The target was an HPr-rel-A system PqqD family peptide chaperone from Oxalobacteraceae.

Target sequence (residues cited without a prefix): MSKPMIWHIISPLSLHMRVWGNEAVAYDALSGNTHLLSLAAAQVLAKIREAPAHAASLAQVLTDLAPGESIDESHAKLEAILAELAGIFLITPAAP

Starting antibody Fv (heavy chain H: and light chain L:, each numbered sequentially): VH: EVQLVESGGGLIQPGGSLRLSCVVSGFTSKKYFDSWIRQAPGKGLEWVSVIYDNGDTYYADSVKGRFTISRDSSQNTLYLQMNSLRAEDTAVYYCARDSIFEAAWGQGTLVTVSS VL: DIQMTQSPSPLSASVGDRVTITCQASQDIKEFLNWYQQKPGKAPKLLIHDNDTLQAGVPSRFSGSGSGTDFTFTISSLQPEDIATYYCQQEYNHKATFGGGTKVEIK

The two are predicted to dock like this:
């Protein structure tokens, strides 16, 4: 049985973000890397930066962005977004 | 050293047109966007328009359809074409260039729309 | 459109005082908020980006905090050169709405 994961910003003081039209730019001062993110990924990242969060509250961010999508579609998008953000070392999961 | 220099302001009658220019030098970031912001005398700052590095543009509702933001082919001169000017367009117009970490502003050019 | 309500305005304080300016957004803007300083007769200058990130060369007496709809800008110890009007600006979307400004004066 899997535990609910709480997502955290790896280095909150190193993360800088700017909205860029329908996208956003995220800079990680620890790595020196700059990432161009979709609006959906940026909103998920911004939500995690407000406070550590579990998947259910993050899925709501995506539901708010695309109200015509089913909850299953939002969860599938969220899984892809979380994998992307973790894969570029911006977020990490932890058990409560 | 980053410098932004606006020009093209002046006195114009209502209904007239002006074209503002902003020459950018010394900006080294490869990723940026450019804006026009205005300030009526004695008033606060009002965003007017933005152009992104991909060429997408956005406008404040008060100027949409009358003003056009653009750049030259070098990306170092920013323009604001202002048509159908109204008294409420009277302001100092600032240009700005933003990167991830910073914003650089010009010193402004005054546009006065009066009979 | 996102409305930004800024207070107080104006504000008078003595050198050495802690100065606090608040900014309220009409909707959740996460942490996408900037703070600008405009000295009399000068162009605005970005002080704080992305809620709490100081621009290079900005003294550490300046700080920003908050999230969602409620944001605070603080000068920990007011200096004579801090006489200026301070603006918040949302950057949650491309429309970059400014607050009404807070003029800070030394009494």
């Amino acid at each position: 049985m899997s535990k609910p994961m709480i997502w955290h910003i790896i280095s909150p003081l190193s993360l800088h973000m700017r909205v860029w039209g329908n996208e956003a730019v995220a800079y990680d001062a620890l790595s020196g890397n700059t990432h161009l993110l979709s609006l959906a990924a940026a909103q998920v990242l911004a939500k995690i930066r407000e406070a550590p969060a579990h998947a259910a509250s993050l899925a709501q961010v995506l539901t708010d962005l695309a109200p015509g999508e089913s909850i299953d579609e939002s969860h599938a998008k969220l899984e892809a977004i979380l994998a992307e953000l973790a894969g570029i070392f911006l977020i990490t999961p932890a058990a409560p | 050293e980053v410098q932004l220099v606006e020009s093209g302001g002046g006195l114009i009658q209502p209904g007239g047109s002006l074209r503002l220019s902003c020459v950018v030098s010394g900006f080294t970031s490869k990723k940026y966007f450019d804006s026009w912001i205005r300030q009526a005398p004695g008033k606060g700052l009002e965003w007017v328009s933005v152009i992104y590095d991909n060429g997408d543009t956005y406008y404040a509702d008060s100027v949409k359809g009358r003003f056009t933001i653009s750049r030259d082919s070098s990306q170092n001169t920013l323009y604001l074409q202002m048509n159908s000017l109204r008294a409420e367009d009277t302001a100092v117009y600032y240009c700005a260039r933003d990167s991830i970490f910073e914003a650089a502003w010009g010193q402004g050019t005054l546009v006065t729309v009066s009979s | 459109d996102i409305q930004m309500t800024q207070s107080p305005s104006p504000l008078s304080a003595s050198v050495g005082d802690r100065v606090t300016i608040t900014c309220q957004a009409s909707q959740d803007i996460k942490e996408f908020l900037n703070w600008y300083q405009q000295k009399p007769g000068k162009a605005p200058k970005l002080l704080i980006h992305d809620n709490d990130t100081l621009q290079a060369g900005v003294p550490s007496r300046f700080s920003g905090s908050g999230s969602g709809t409620d944001f605070t800008f603080t000068i920990s110890s007011l200096q004579p050169e801090d006489i200026a009007t301070y603006y918040c600006q949302q950057e949650y979307n491309h429309k970059a709405t400014f607050g009404g400004g807070t003029k800070v004066e030394i009494k």

All structures and outcomes described here were computed from models of the binding interface, and none was measured.

The first candidate carried two light-chain mutations, K to L at position L:30 and Y to F at position L:92. L:K30, in CDR-L1, had rested against A46 and E50 on a target helix, and L:Y92, in CDR-L3, had packed against Q43 and hydrogen-bonded to it. The pair was predicted to be advantageous, and this candidate became the parent. The leucine lay against Q43 and A46, the phenylalanine stayed on Q43 without the hydrogen bond, and L:E31 and L:S67 came into contact with E50. This face of the helix may favor nonpolar packing, although neither mutation could be credited alone.

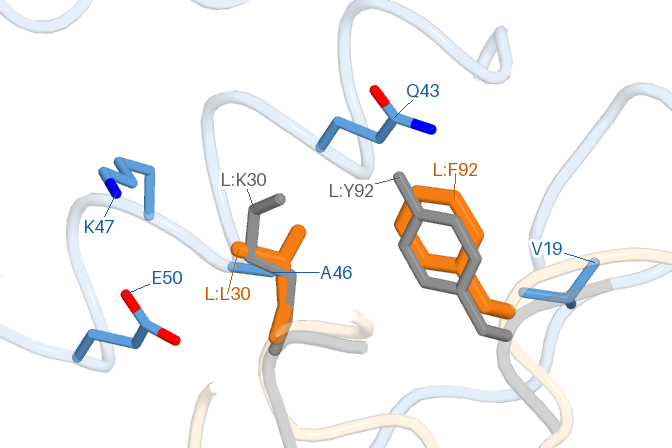
K to L at position L:30 and Y to F at position L:92 near target Q43, A46 and E50, with old side chains in gray, new ones in orange and target residues in blue. Dashes in these pictures mark polar contacts in a single prediction; the discussion ignores those that don't recur across predictions.

The next candidate combined E to V at position H:102 with L back to K at position L:30. H:E102 had only grazed R18, while L:L30 had covered Q43 and A46. The result was inferior by the score, so the parent stood. The valine was just as peripheral as the glutamate, whereas the lysine returned to A46 and E50, and L:E31 lost its packing on E50. Undoing the leucine's fit on the helix was the likelier cause, though the valine may have contributed.

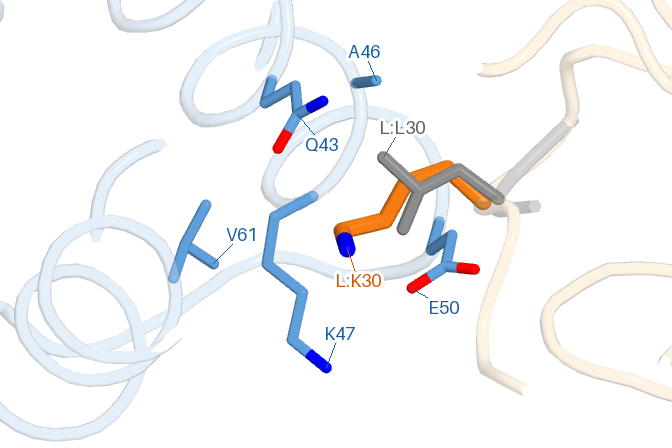
L to K at position L:30, with target Q43, A46, K47 and E50.

A single mutation followed in CDR-H3, S to E at position H:99, where the serine had formed a backbone hydrogen bond to R18 on a target strand. It was expected to enhance affinity and was carried forward. The glutamate kept that bond and added no contact of its own. Elsewhere, H:K31 gained a salt bridge with E23 and L:H49 a hydrogen bond to Y27, while H:F33 left R18 and H:D53 lost its hydrogen bond to W20. The benefit may have come from this resettling of the loops, or from extra negative charge near the arginine.

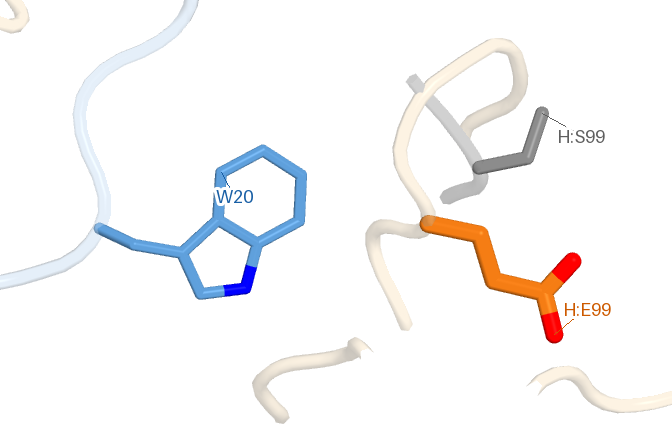
S to E at position H:99, with target W20.

E to G at position H:99 was then paired with I to K at position H:100. The glutamate had held the backbone bond to R18, and the isoleucine had sat against W20 and V25. This candidate was far less likely to bind, by the model, and was dropped. No reliable pose emerged, so its contacts could not be read. Glycine could have loosened the loop, and lysine would have brought a positive charge onto a hydrophobic patch close to R18.

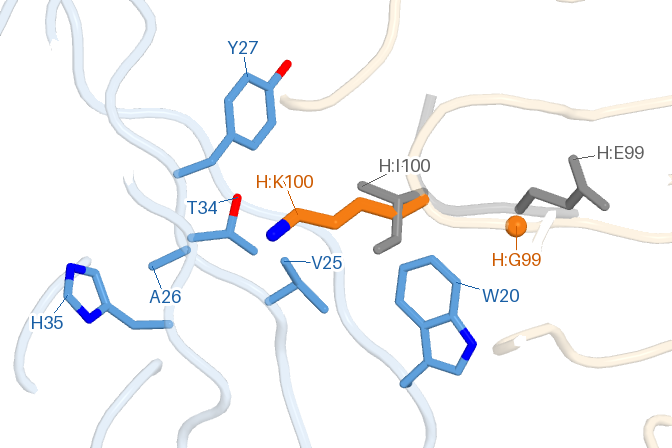
I to K at position H:100 and E to G at position H:99, laid onto the parent's pose beside target W20, V25 and Y27.

Another candidate introduced L to M at position L:30 and F to I at position L:92. Both old residues had touched Q43, and the leucine had also met A46. The mutations were predicted to be tolerated, with essentially no change, and the parent was retained. Methionine kept the leucine's contacts and reached on to K47 and V61, while isoleucine remained on Q43. These sites seemed to accept more than one nonpolar shape, although a gain at one could have masked a loss at the other.

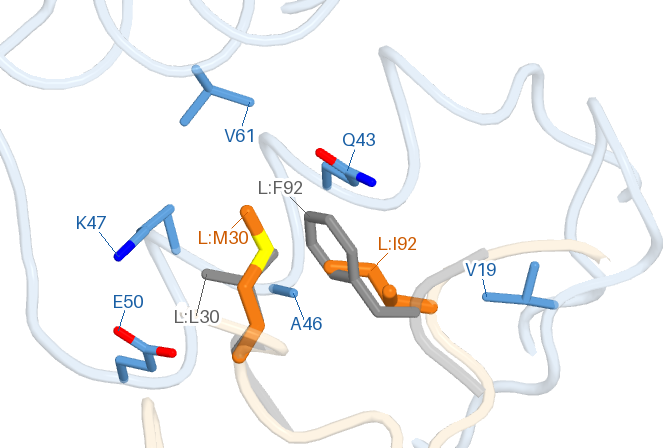
L to M at position L:30 and F to I at position L:92, with target Q43, A46, K47 and V61.

Next came Y to M at position H:52 together with F to V at position L:32. H:Y52, in CDR-H2, had lain over W20 and G21, and L:F32, in CDR-L1, had bridged M17, V19 and A46. The pair was predicted to diminish binding severely and was not kept. The model could not place this antibody with confidence. Each mutation removed an aromatic ring from a largely nonpolar surface, and valine was probably too short to span strand and helix, but the two effects could not be separated.

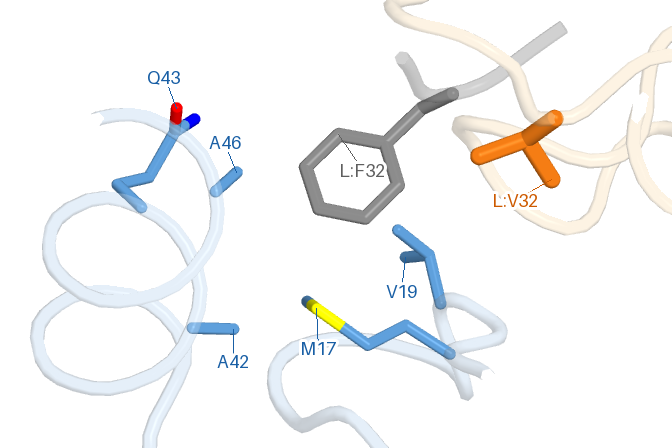
F to V at position L:32, with target M17, V19 and A46.

The following candidate had F to V at position H:33 and N to Q at position L:34. H:F33 had packed against W20, and L:N34 had been at the fringe of R18. These mutations were predicted to be highly damaging, leaving the parent in place. With no dependable complex to inspect, the cause remained uncertain. Valine may have left the tryptophan poorly covered, or the longer glutamine may have crowded the space around the arginine.

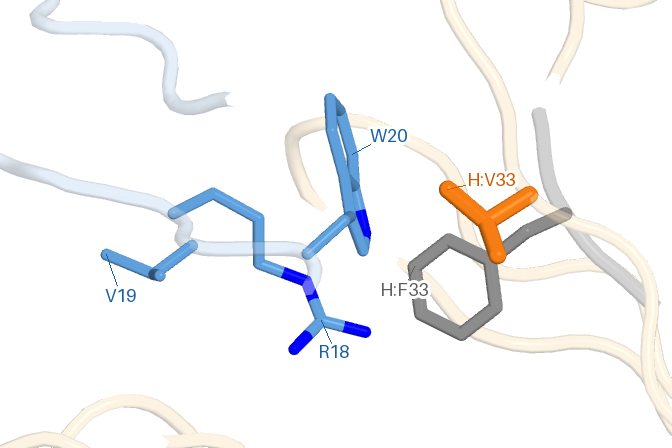
F to V at position H:33, with target R18, V19 and W20.

D to E at position H:53 was tried with E to L at position L:91. H:D53 had by now only brushed W20, while L:E91, in CDR-L3, had formed a salt bridge with R18. A large reduction in affinity was expected, and the candidate was set aside. Its pose was unresolved. Leucine could not offset the arginine's charge, which made it a more plausible culprit than the conservative mutation at the edge of the interface.

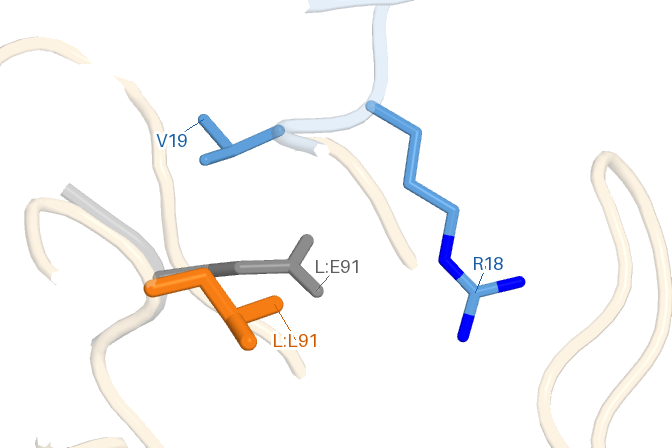
E to L at position L:91, with target R18 and V19.

D to E at position H:98 was made on its own, at a CDR-H3 residue that had also formed a salt bridge with R18. The candidate was inferior to the parent by the score and was not adopted. The salt bridge survived, but L:H49 lost its hydrogen bond to Y27. Since the charge was unchanged, the extra methylene presumably disturbed the fit around the arginine.

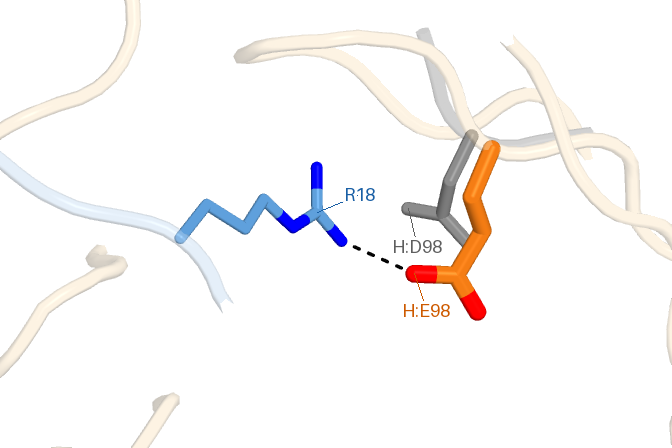
D to E at position H:98, with target R18.

The next pair was D to N at position H:53 and F back to Y at position L:92. The aspartate had made only glancing contact with W20, and the phenylalanine had rested on Q43. The model made this candidate less likely to bind, and the parent stayed. The asparagine found no stable partner, while the tyrosine packed against and hydrogen-bonded to both Q43 and D64. The pose shifted, bringing H:F33 to G21, H:Y52 to N22 and H:D98 into a hydrogen bond with W20. In exchange, H:Y52 came off W20, and both the H:D98 salt bridge and the H:E99 backbone bond to R18 disappeared. The new polar contacts apparently did not repay those losses.

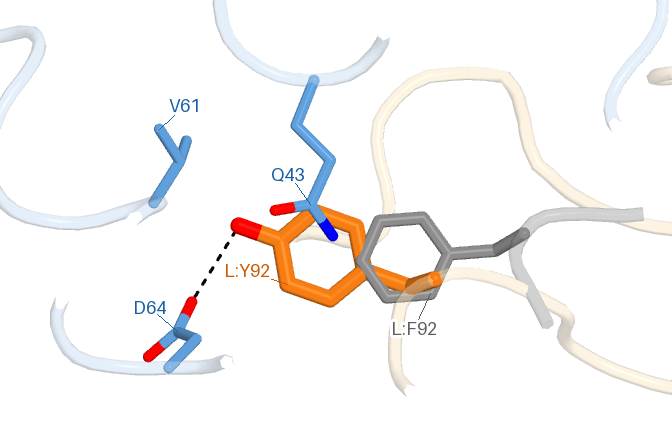
F to Y at position L:92, with target Q43, V61 and D64.

D to P at position H:98 was then combined with L to F at position L:30. The aspartate had paired with the charge of R18, and the leucine had fitted against Q43 and A46. The prediction was a steep drop in binding, so neither mutation was retained. No trustworthy pose was found. Proline removed a partner of R18 and would have constrained the CDR-H3 backbone, which could explain the result, though the bulkier phenylalanine might also have fitted poorly.

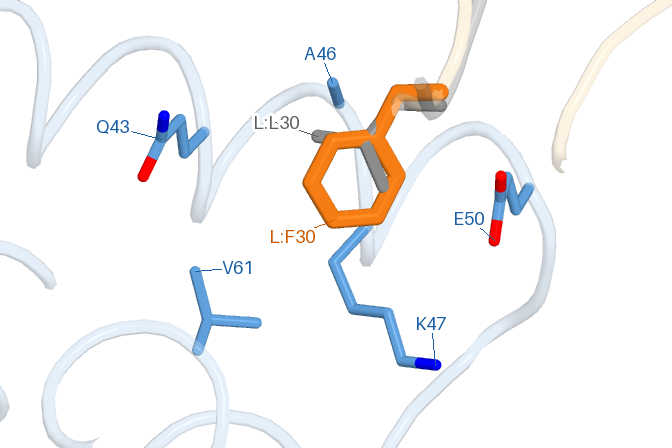
L to F at position L:30, with target Q43, A46, K47 and E50.

One candidate carried only I to Y at position H:100, where the isoleucine had nestled against W20 and V25. This was expected to reduce affinity, and the parent was kept. The tyrosine held V25 but not W20, and a backbone bond to R18 now came from H:Y100 instead of H:E99. H:F33 gained R18 and H:F101 gained H16 and M17, while L:H49 lost its packing on R18 and its bond to Y27. The large ring seemed to have pushed the loop into a less favorable arrangement.

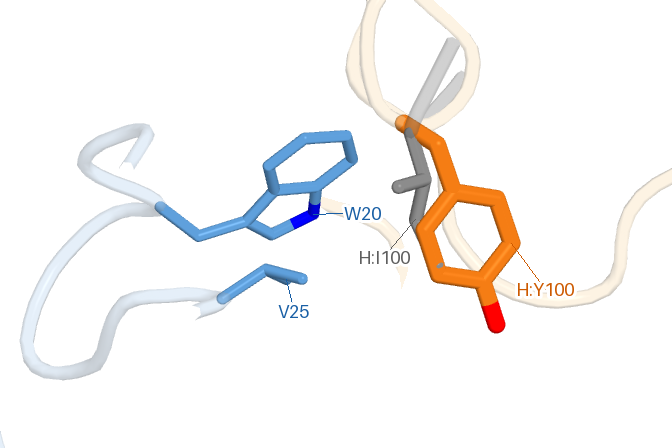
I to Y at position H:100, with target W20 and V25.

Y to F at position H:32 came with H to T at position L:49. H:Y32, in CDR-H1, had scarcely reached W20, and the framework residue L:H49 had packed on R18 and hydrogen-bonded to Y27. Together they were predicted to boost binding, and this candidate became the parent. H:F32 formed a backbone hydrogen bond to W20, L:T49 stayed against R18 without the bond to Y27, and L:E31 gained a hydrogen bond to the backbone of E50. Smaller side chains may have let the antibody seat more closely, but their separate contributions were unknown.

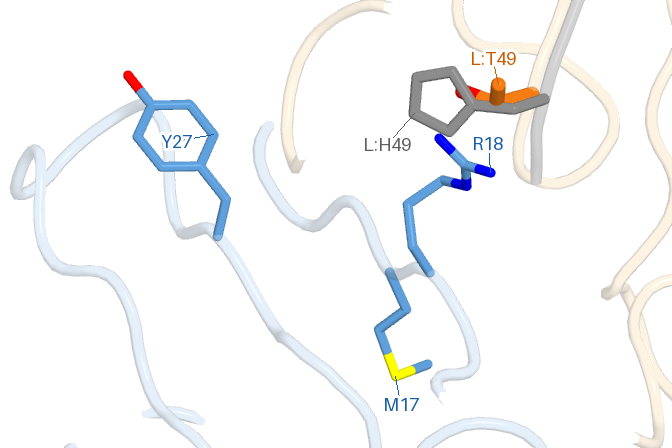
H to T at position L:49, with target M17, R18 and Y27.

K to D at position H:31 was paired with E to I at position L:31. H:K31 had packed on W20 and V25 and formed a salt bridge with E23. L:E31 had packed on R49 and E50, with a salt bridge to R49 and a hydrogen bond to the E50 backbone, despite lying near that residue's like charge. The combination was predicted to be damaging and was discarded. H:D31 kept only W20, and L:I31 packed on M17, A46, R49 and E50. L:D52 took up a salt bridge with R49, H:D53 bonded to W20 and H:F101 reached H16, but H:F32 lost its bond to W20 and L:D28 its salt bridge with K47. Giving up complementary charges probably cost more than the added packing returned.

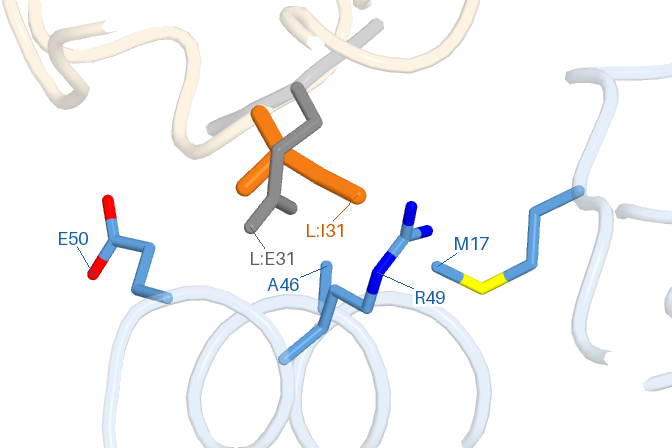
E to I at position L:31, with target M17, A46, R49 and E50.

I to D at position H:100 was tested with F to L at position H:101. The isoleucine had been seated on V25 and the phenylalanine on Y27. By the score this candidate was far inferior, and the parent remained. The aspartate only skimmed R18 and W20, and the leucine only R18 and Y27. H:K31 also left V25, and the backbone bonds from H:F32 to W20 and from H:E99 to R18 were lost. CDR-H3 appeared to need its hydrophobic hold on the strands, which an acid near R18 did not replace.

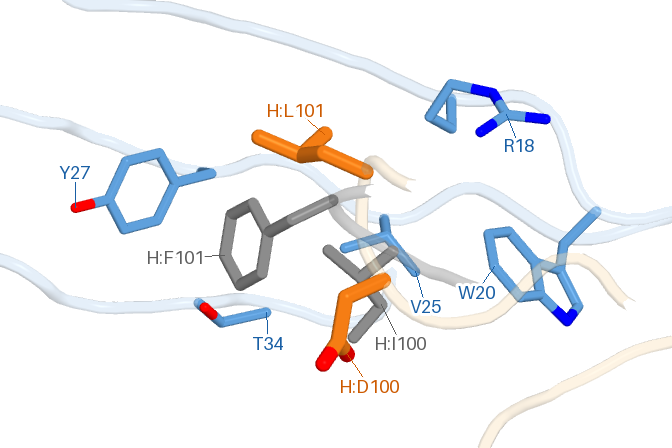
I to D at position H:100 and F to L at position H:101, with target R18, W20, V25 and Y27.

The best design overall was the candidate that introduced H:F32 and L:T49, and it also carried H:E99, L:L30 and L:F92. It was far superior to the start by the score, with a confidently predicted interface.

Final sequence: VH: EVQLVESGGGLIQPGGSLRLSCVVSGFTSKKFFDSWIRQAPGKGLEWVSVIYDNGDTYYADSVKGRFTISRDSSQNTLYLQMNSLRAEDTAVYYCARDEIFEAAWGQGTLVTVSS VL: DIQMTQSPSPLSASVGDRVTITCQASQDILEFLNWYQQKPGKAPKLLITDNDTLQAGVPSRFSGSGSGTDFTFTISSLQPEDIATYYCQQEFNHKATFGGGTKVEIK

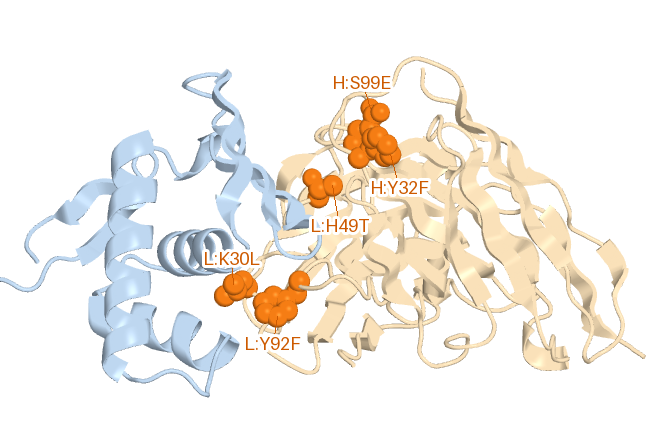
The final complex, with the target in pale blue, the antibody in pale orange and the side chains that differ from the start as orange spheres.

Overall, the predictions favored a binder that met R18 with acids at H:98 and L:91, preferably the shorter aspartate at H:98, and with a backbone bond from a glutamate at H:99. Around that center they favored nonpolar cover: aromatics at H:33 and H:52 on W20, isoleucine at H:100 on V25, and phenylalanines at H:101 on Y27 and at L:32 across M17, V19 and A46. The helix at Q43 and A46 suited leucine or methionine at L:30, with phenylalanine or isoleucine, respectively, at L:92. At the edges, the best model matched H:K31 with E23, L:D28 with K47, and L:E31 and L:D50 with R49, and it benefited from H:F32 and L:T49 as a pair. The predictions argued against a charge or a bulky ring at H:100, against replacing the packing aromatics at H:33, H:52, H:101 and L:32 with aliphatic residues, and against removing the acids around R18. Much of that evidence came from paired mutations, so it applied more firmly to the combinations than to any one residue.